# Changing a nanobody against a family 2 glycosyltransferase

The target is a glycosyltransferase family 2 protein from Flavobacteriaceae.

Target sequence: MYFSLIIPVYNRPDEIRELLESLTETDYKLPFEVVIVEDGSSNTCRDVTDSFRLRLNISYYFKENSGPGDSRNFGMQNARGDYFLIFDSDCIIPKNYLSLHFV

Starting nanobody, numbered sequentially along the chain: QVQLVESGGGLVQAGGSLRLSCAASGSGIRVGNMGWYRQAPGKQRDFLAVINPGGITNYADSVKGRFTISRDNAKNTAYLQMNSLKVEDTAVYYCAARLVDDLETDYWGQGTQVTVSS

Computed backbone of the complex, before any changes:
């Protein structure tokens, strides 16, 4: 079981930093992918995501602005996981969230 | 006590290839993710590629299809195969790693120069 976390973002590197920090604290012991889809941002989270590359398995994509629905679809089309979890960029993920979705 | 030593840098013509190596050493270390970064003069350090202990890789868009990261877990060594090199790839290349048991420290090598001439 390999999860891909799909996270669209538009002009909120601050939110992505907090979200990624929360994911580094997870108690989930199996691998997962973090898929960041930048929706045509002028203030991108590229530098933020790059600072987490040693701690998290991140796939970063930049596309032209077309809205969060299209960004979610783009992320799912490019994700490597068997299962998808979709989060808004302002989410903070509790330590046990991924473990609780493990059945 | 943990050391990362890069090797394989040098001068190469545009269109050429180089293979960089990064050996992590230290007593009893358990190496987690390993990655390659680069820094050109006057620019910020850029992410290039990362590989986890299970072999899952991720690449910066700028190097996808040209660069390949791999690792040998028995040797605690990561490799960066760089093909179709461009003048824009000229930089100091840094290896970086985390240990499985040290979630607060990134370890960095001293860097190796890659110069691509046209």
């Amino acid at each position: 079981m390999y999860f891909s976390l799909i996270i669209p973002v538009y002009n909120r590197p601050d939110e992505i930093r907090e979200l990624l920090e929360s994911l580094t604290e997870t108690d989930y012991k199996l691998p997962f992918e973090v898929v960041i889809v930048e929706d045509g941002s002028s203030n991108t989270c590229r530098d933020v995501t790059d600072s987490f590359r040693l701690r998290l398995n991140i796939s970063y994509y930049f596309k032209e602005n077309s809205g969060p629905g299209d960004s979610r679809n783009f992320g799912m089309q490019n994700a490597r996981g068997d299962y998808f979890l979709i989060f808004d960029s302002d989410c903070i993920i509790p330590k046990n969230y991924l473990s609780l979705h493990f059945v | 006590q943990v050391q990362l030593v890069e090797s394989g840098g040098g001068l190469v013509q545009a269109g050429g290839s180089l293979r960089l190596s990064c050996a992590a050493s230290g007593s009893g270390i358990r190496v987690g993710n390993m990655g390659w970064y680069r820094q050109a003069p006057g620019k910020q350090r850029d992410f290039l590629a990362v590989i986890n202990p299970g072999g899952i890789t991720n690449y910066a868009d700028s190097v996808k299809g040209r660069f390949t990261i791999s690792r040998d877990n028995a040797k605690n060594t990561a490799y960066l195969q760089m093909n179709s090199l461009k003048v824009e790839d000229t930089a100091v290349y840094y290896c970086a790693a985390r240990l499985v048991d040290d979630l607060e420290t990134d370890y960095w090598g001293q860097g190796t120069q890659v110069t691509v001439s046209s």

All structures and binding effects described here are computer predictions, with none measured in the lab.

## CDR1, CDR2 and their neighbours

What happens when the nanobody takes N33P, G35L and N58L together? In CDR1, N33 packs against the target's L54 and hydrogen-bonds to its backbone, while G35 only grazes it. In CDR2, N58 lightly touches the target's R53, N57, I58, S59 and R80.

Result: The modelled interaction gets much weaker, and no reliable binding pose emerges. Proline cannot reproduce the side-chain hydrogen bond of N33, which may contribute.

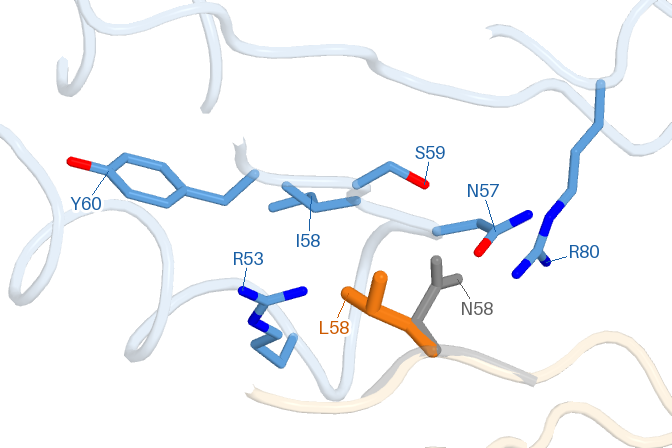
N58L laid onto the starting pose near the target's R53, N57, I58 and R80, with the old side chain gray, the new one orange and target residues blue. Only one of the repeated predictions is pictured each time, with dashes for its possible hydrogen bonds; the text follows the consensus of the predictions, so the two can differ.

How does the starting design respond to V50P and A96G? V50 in CDR2 brushes the target's R53 and L54, and A96 at the base of CDR3 brushes L54.

Result: The pair is predicted to be very harmful, leaving the pose uncertain. Proline restricts the backbone and glycine loosens it, so either might disturb the strands supporting the loops.

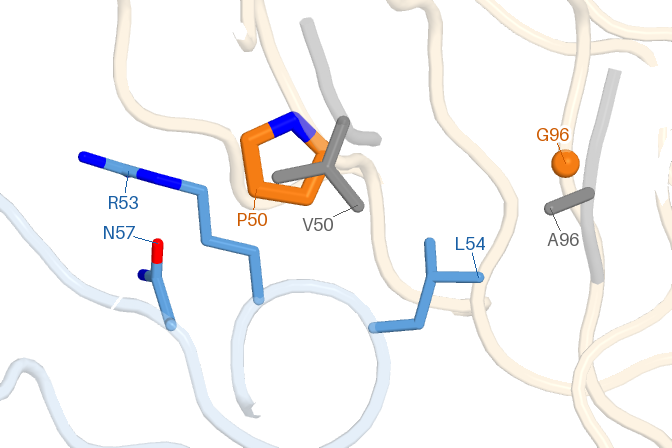
V50P and A96G with the target's R53, L54 and N57.

What about V50M, I56P and R98K? V50 lies at the edge of the target's R53 and L54, and I56 skims its Y2 and R80. R98 in CDR3 packs against the target's R55, putting like charges close together.

Result: Modelled binding weakens sharply, with no dependable pose. Lysine keeps the positive charge facing R55, and proline may distort CDR2.

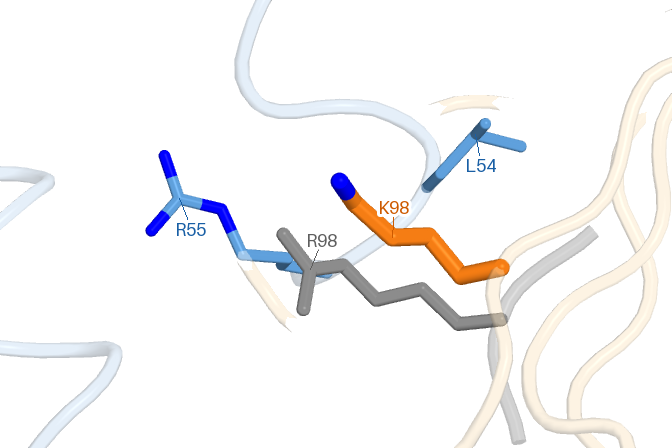
R98K beside the target's L54 and R55.

Next, what do G35T, T57K and A96N do? The nanobody's T57 makes a backbone hydrogen bond to the target's R80, while G35 and A96 have only marginal contact with its L54.

Result: These changes are predicted to do serious harm, and the binder's placement becomes unclear. Lysine retains the backbone groups of T57, so the old contacts offer no simple explanation.

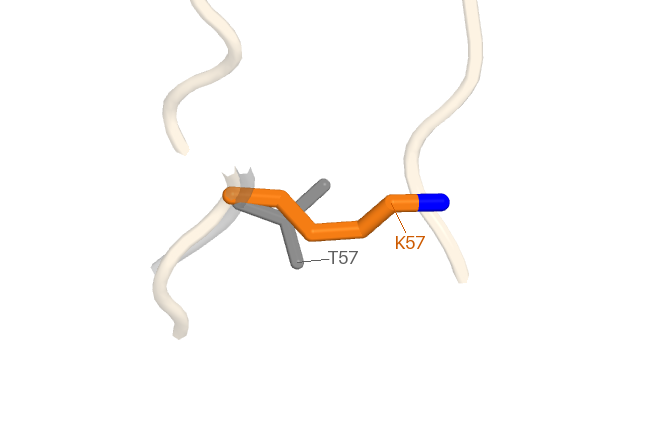
T57K laid onto the starting pose, with no target residue close enough to draw.

How do N33D and I56F fare? N33 hydrogen-bonds to the backbone of the target's L54, and I56 sits at the fringe of its Y2 and R80.

Result: The modelled interaction is far weaker and has no trustworthy pose. Aspartate resembles asparagine in shape but normally cannot donate a hydrogen bond, which could matter here. The bulkier F56 may also play a part.

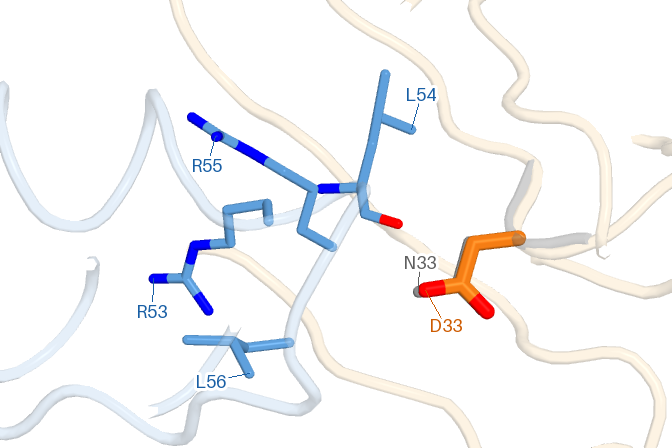
N33D laid onto the starting pose beside the target's R53, L54, R55 and L56.

What follows from I56V and N58T, both in CDR2? I56 lightly touches the target's Y2 and R80, and N58 rests loosely by its R53, N57, I58, S59 and R80.

Result: The modelled interaction gets weaker, and the pose is unresolved. Both side chains become shorter, though such faint original contacts do little to explain the loss.

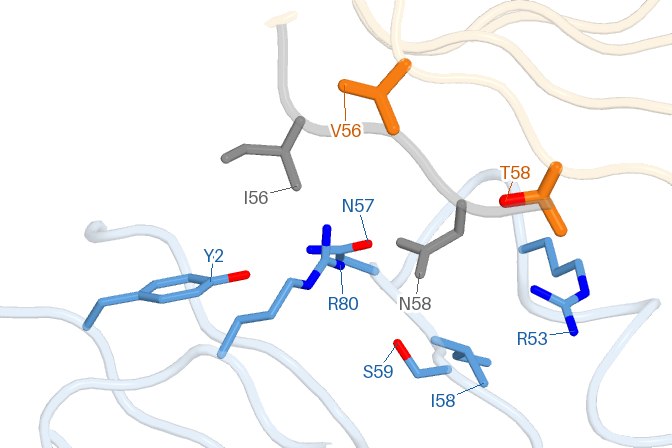
I56V and N58T near the target's Y2, R53, N57, I58 and R80.

## The residues facing the target's L54 and R55

What is the effect of G35Q with A97R? Both original residues are small and only graze the target's L54.

Result: The combination is predicted to be harmful, with no convincing pose. The long replacements may crowd the space near L54, and arginine adds positive charge near an arginine-rich stretch of target.

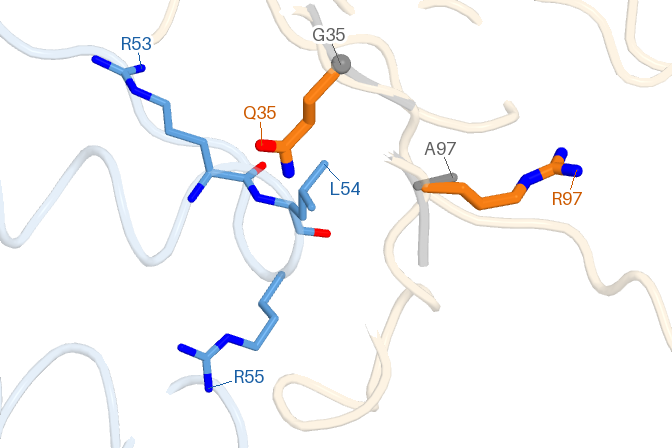
G35Q and A97R laid onto the starting pose by the target's R53, L54 and R55.

Where do N33F, V50W and R98E lead? N33 bonds to the backbone of the target's L54, V50 brushes its R53 and L54, and R98 lies against its R55.

Result: Predicted binding falls steeply, and no pose stands out. Glutamate could in principle attract R55, but any benefit may be hidden by the bulky rings at 33 and 50 and the loss of the N33 side-chain bond.

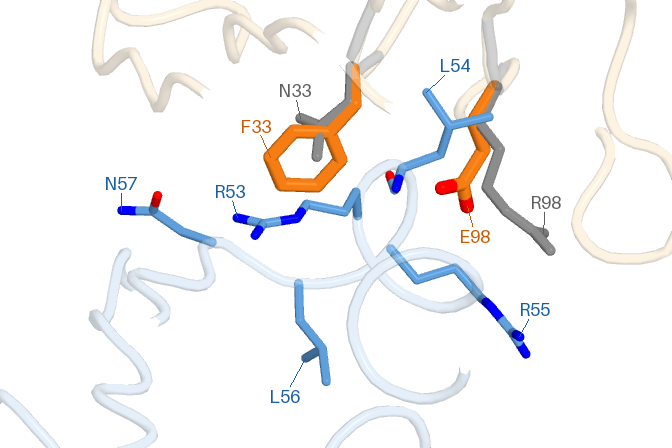
N33F and R98E laid onto the starting pose along the target's R53 to N57.

What comes of N33S and D106G? N33 and the CDR3 residue D106 both pack against the target's L54, and N33 also hydrogen-bonds to its backbone.

Result: The modelled interaction weakens, without a settled pose. Serine can still form hydrogen bonds, whereas glycine removes an acidic side chain and may loosen CDR3. This design alone cannot separate the two effects.

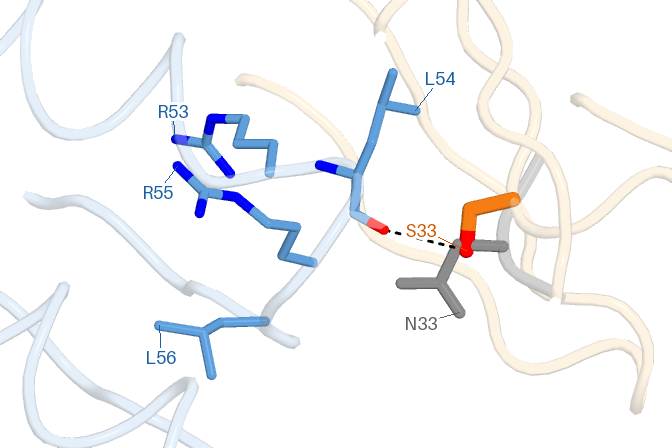
N33S beside the target's R53, L54, R55 and L56.

How does the nanobody take to G35S and N58S? G35 is just within reach of the target's L54, and N58 skirts its R53, N57 to S59, and R80.

Result: This pair is predicted to be strongly harmful, and the pose is in doubt. Position 35 may have little room for a side chain, or serine at 58 may be too short, but the contacts settle neither idea.

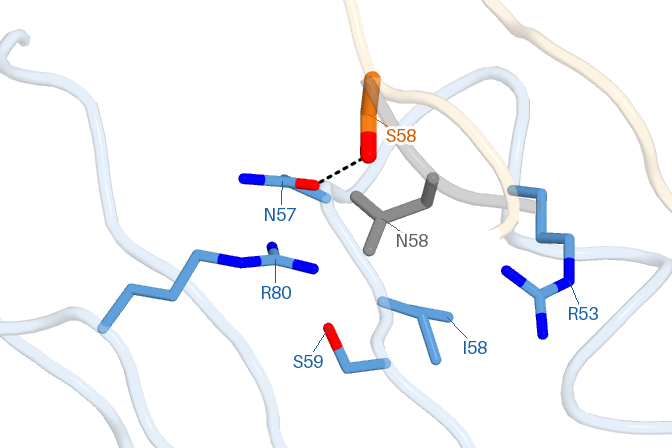
N58S near the target's R53, N57, I58, S59 and R80.

What about N33H alongside R98L? N33 holds the backbone of the target's L54, and R98 packs against the similarly charged R55.

Result: The modelled interaction becomes much weaker, with no reliable placement. Leucine removes the charge conflict, but that is not sufficient in this pairing. The histidine ring may fit poorly against L54.

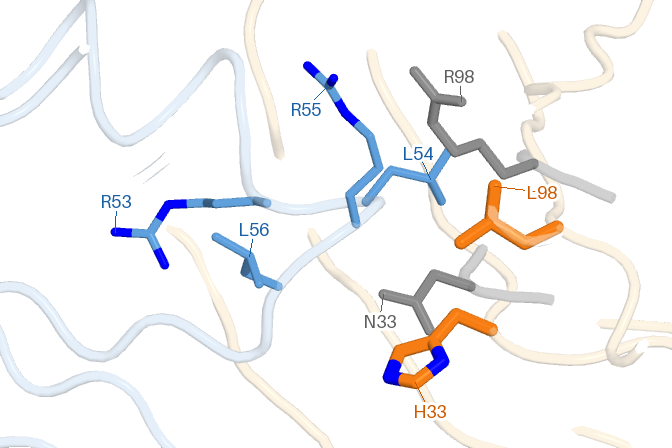
N33H and R98L with the target's R53, L54, R55 and L56.

What do N33L, V50F and A97H bring? All three original residues meet the target's L54: N33 through packing and a hydrogen bond, V50 and A97 only faintly. V50 also brushes its R53.

Result: A large loss of binding is predicted, and the pose is uncertain. Leucine has no polar group to replace that of N33, and the added rings may overcrowd the site.

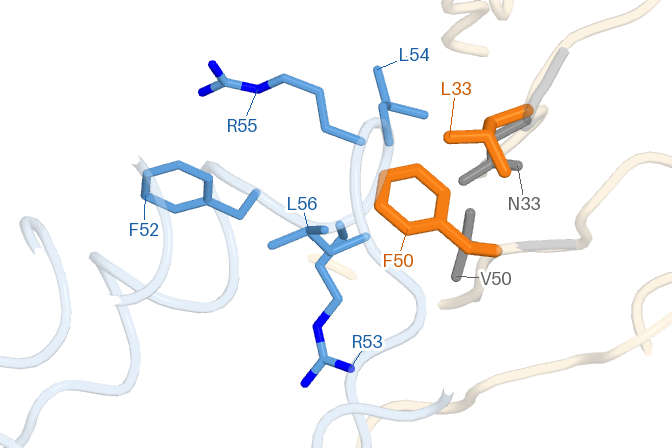
N33L and V50F laid onto the starting pose along the target's F52 to L56.

How do N33W and D106I work out? Both original residues lean on the target's L54, with N33 also bonding to its backbone.

Result: The changes are predicted to be harmful and yield no dependable pose. A leucine might seem to invite hydrophobic partners, but tryptophan may be too large here, and isoleucine gives up a negative charge near the target's arginines.

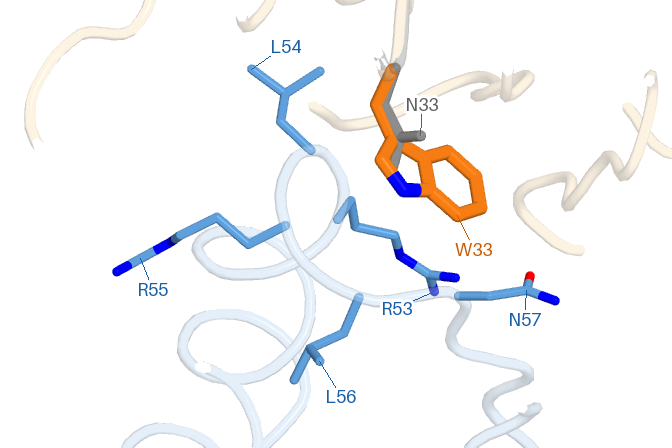
N33W laid onto the starting pose by the target's R53 to N57.

What happens with N58H and R98Q? The nanobody's N58 loosely borders the target's R53, N57 to S59, and R80, while R98 presses against its R55.

Result: The modelled interaction gets far weaker, and its geometry is unclear. Glutamine removes the like charge, so either histidine fits poorly at 58 or neutralising 98 is not enough, or both.

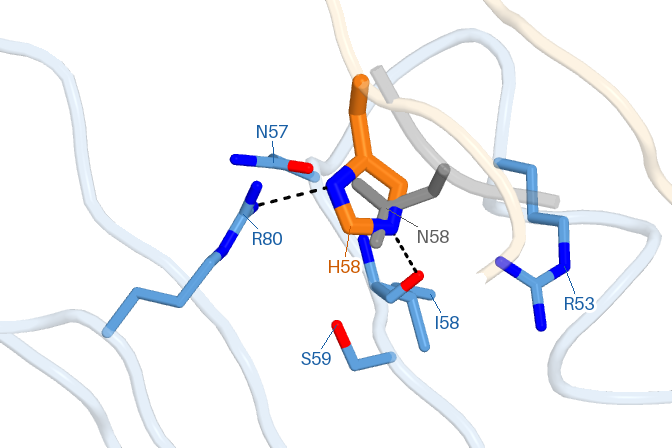
N58H near the target's R53, N57, I58, S59 and R80.

And N33S together with R98I? N33 packs against the target's L54 and bonds to its backbone, and R98 sets its positive charge beside the target's R55.

Result: The modelled interaction gets much stronger, and this becomes the best design so far. S33 keeps both the hydrogen bond and the packing, while I98 packs against L54 and R55. D106 trades its L54 packing for a salt bridge with R55. The nanobody's L103 gains a backbone hydrogen bond to R55, and its N58 gains a hydrogen bond to the target's R53.

Replacing arginine with isoleucine plausibly relieves repulsion and lets R55 settle against CDR3. Still, neither change is tested alone: N33S appeared earlier in a weaker design, as did other uncharged residues at 98.

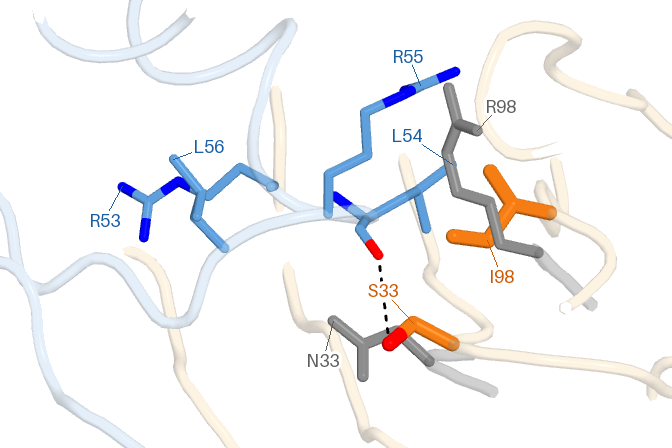
N33S and R98I with the target's R53, L54, R55 and L56.

## The loop edges and the target's R53 to I58

With S33 and I98 carried forward, what do G32N, G55D and E104D do? The nanobody's G32 and G55 have no steady contact with the target, and E104 only grazes its R55.

Result: The trio is predicted to be very helpful, and all three changes join the best design so far. The new residues touch little: N32 brushes the target's L54, D104 brushes R55, and D55 makes no lasting contact.

The gains appear in CDR2. V50 now packs against the target's R53, N52 hydrogen-bonds to the R53 backbone, and N58 swaps its bond to R53 for one to the target's R80. The changes may act indirectly, through loop shape or extra negative charge facing a basic surface, but their individual roles are unknown.

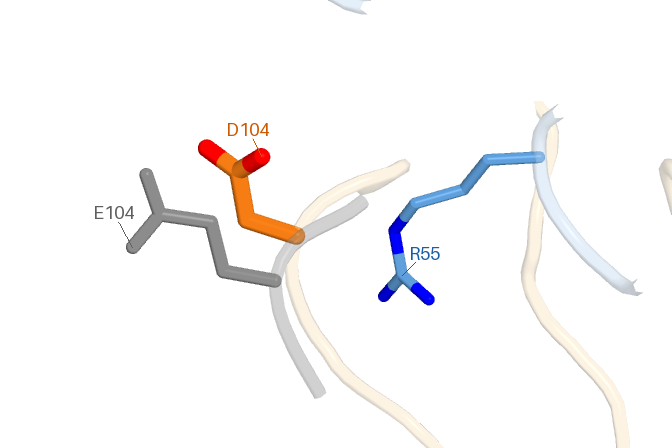
E104D beside the target's R55.

On this five-change design, what is the effect of S33N and T105V? S33 packs against the target's L54 and bonds to its backbone, and T105 in CDR3 lightly touches its R55.

Result: Modelled binding drops sharply, and the pose is no longer reliable. Asparagine made the same kinds of contact in the starting design, so serine may simply fit the adjusted interface better. Losing the T105 hydroxyl could also be responsible.

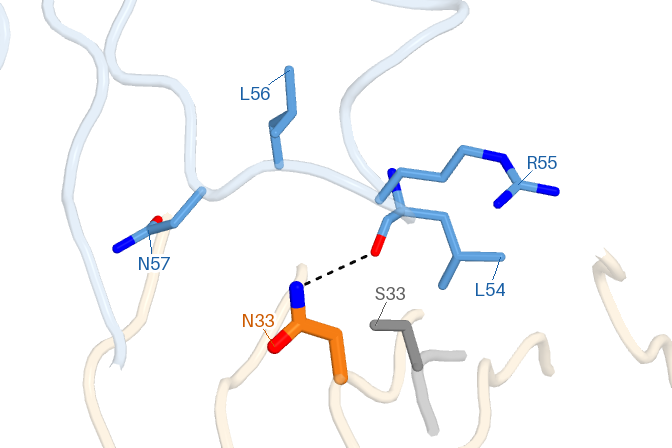
S33N by the target's L54, R55, L56 and N57.

How does the best design so far respond to N52Y, N58V and T105H? N52 bonds to the backbone of the target's R53 and packs against its N57. N58 hydrogen-bonds to the target's N57, R80 and the I58 backbone, while T105 grazes its R55.

Result: The changes are predicted to be very harmful, even though new contacts form. Y52 bonds to the backbone of the target's R53 and L56 and packs against R53, L56 and N57. The nanobody's Y37 gains a bond to the backbone of the target's D50, and H105 still only grazes R55.

However, V58 makes just faint contacts, and V50 loses its packing against R53. The hydrogen bonds of N58 may be worth more than anything the tyrosine adds.

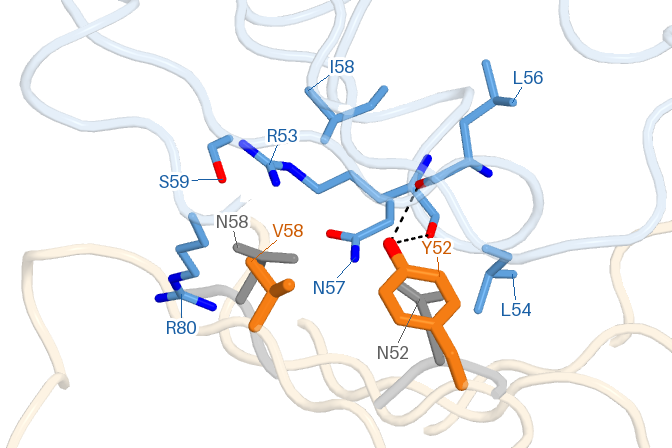
N52Y and N58V with the target's R53, L56, N57, I58 and R80.

What do G35E and D106G do to the best design so far? G35 skims the target's L54, and D106 forms a salt bridge with its R55.

Result: The modelled interaction gets much weaker, with no credible pose. Glycine cannot form the salt bridge, and glutamate may bring bulk and charge into a tight spot beside L54.

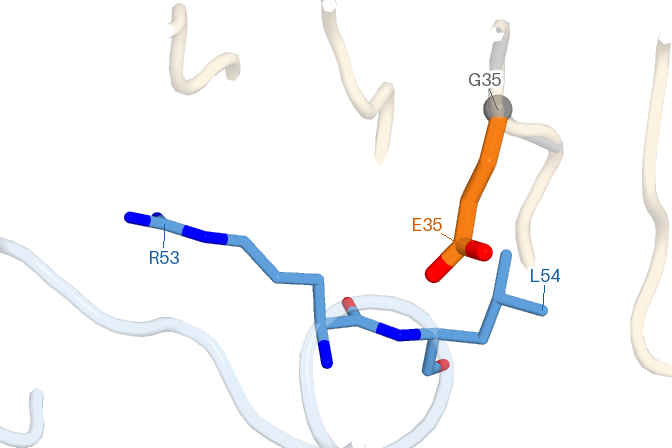
G35E laid onto the pose of the best design so far, near the target's R53 and L54.

## The whole interface

The best design overall carries G32N, N33S, G55D, R98I and E104D. Its interface is predicted with confidence, and its modelled interaction is much stronger than that of the starting nanobody.

Final sequence: QVQLVESGGGLVQAGGSLRLSCAASGSGIRVNSMGWYRQAPGKQRDFLAVINPGDITNYADSVKGRFTISRDNAKNTAYLQMNSLKVEDTAVYYCAAILVDDLDTDYWGQGTQVTVSS

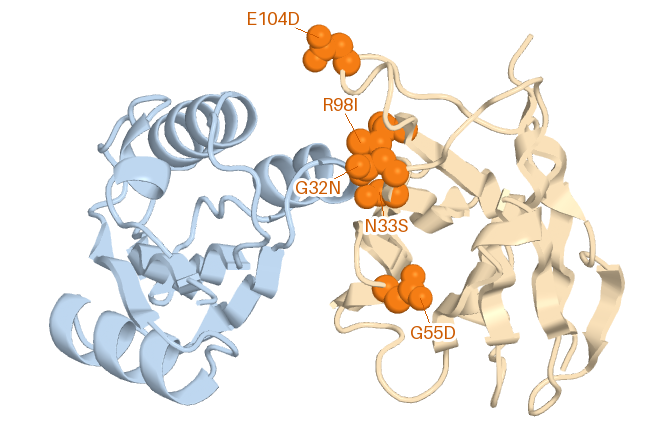
The final complex, with the target pale blue, the nanobody pale orange and the side chains that differ from the start shown as orange spheres.

What does this target want from a binder? The predictions favor close packing and backbone hydrogen bonds around the target's helical R53, L54 and R55. On the nanobody, that means a small polar serine at 33 to bond to the L54 backbone, with compact hydrophobic V50 against R53 and L54, and I98 against L54 and R55. The backbone of L103 also holds R55.

Around this core, the predictions favor polar and acidic partners. The nanobody's N52 bonds to the target's R53 backbone, and its N58 bonds to the target's N57, I58 and R80. Its D106 pairs with R55, while in the framework D61 pairs with the target's R46 and F47 packs against the target's D50 and R53.

The predictions argue against positive charge facing R55, bulky rings at 33 or 50, proline in the contacting loops, and replacing G35, N58 or D106. Every design combines several changes, so these preferences are inferences from combinations, and none is established for a single position.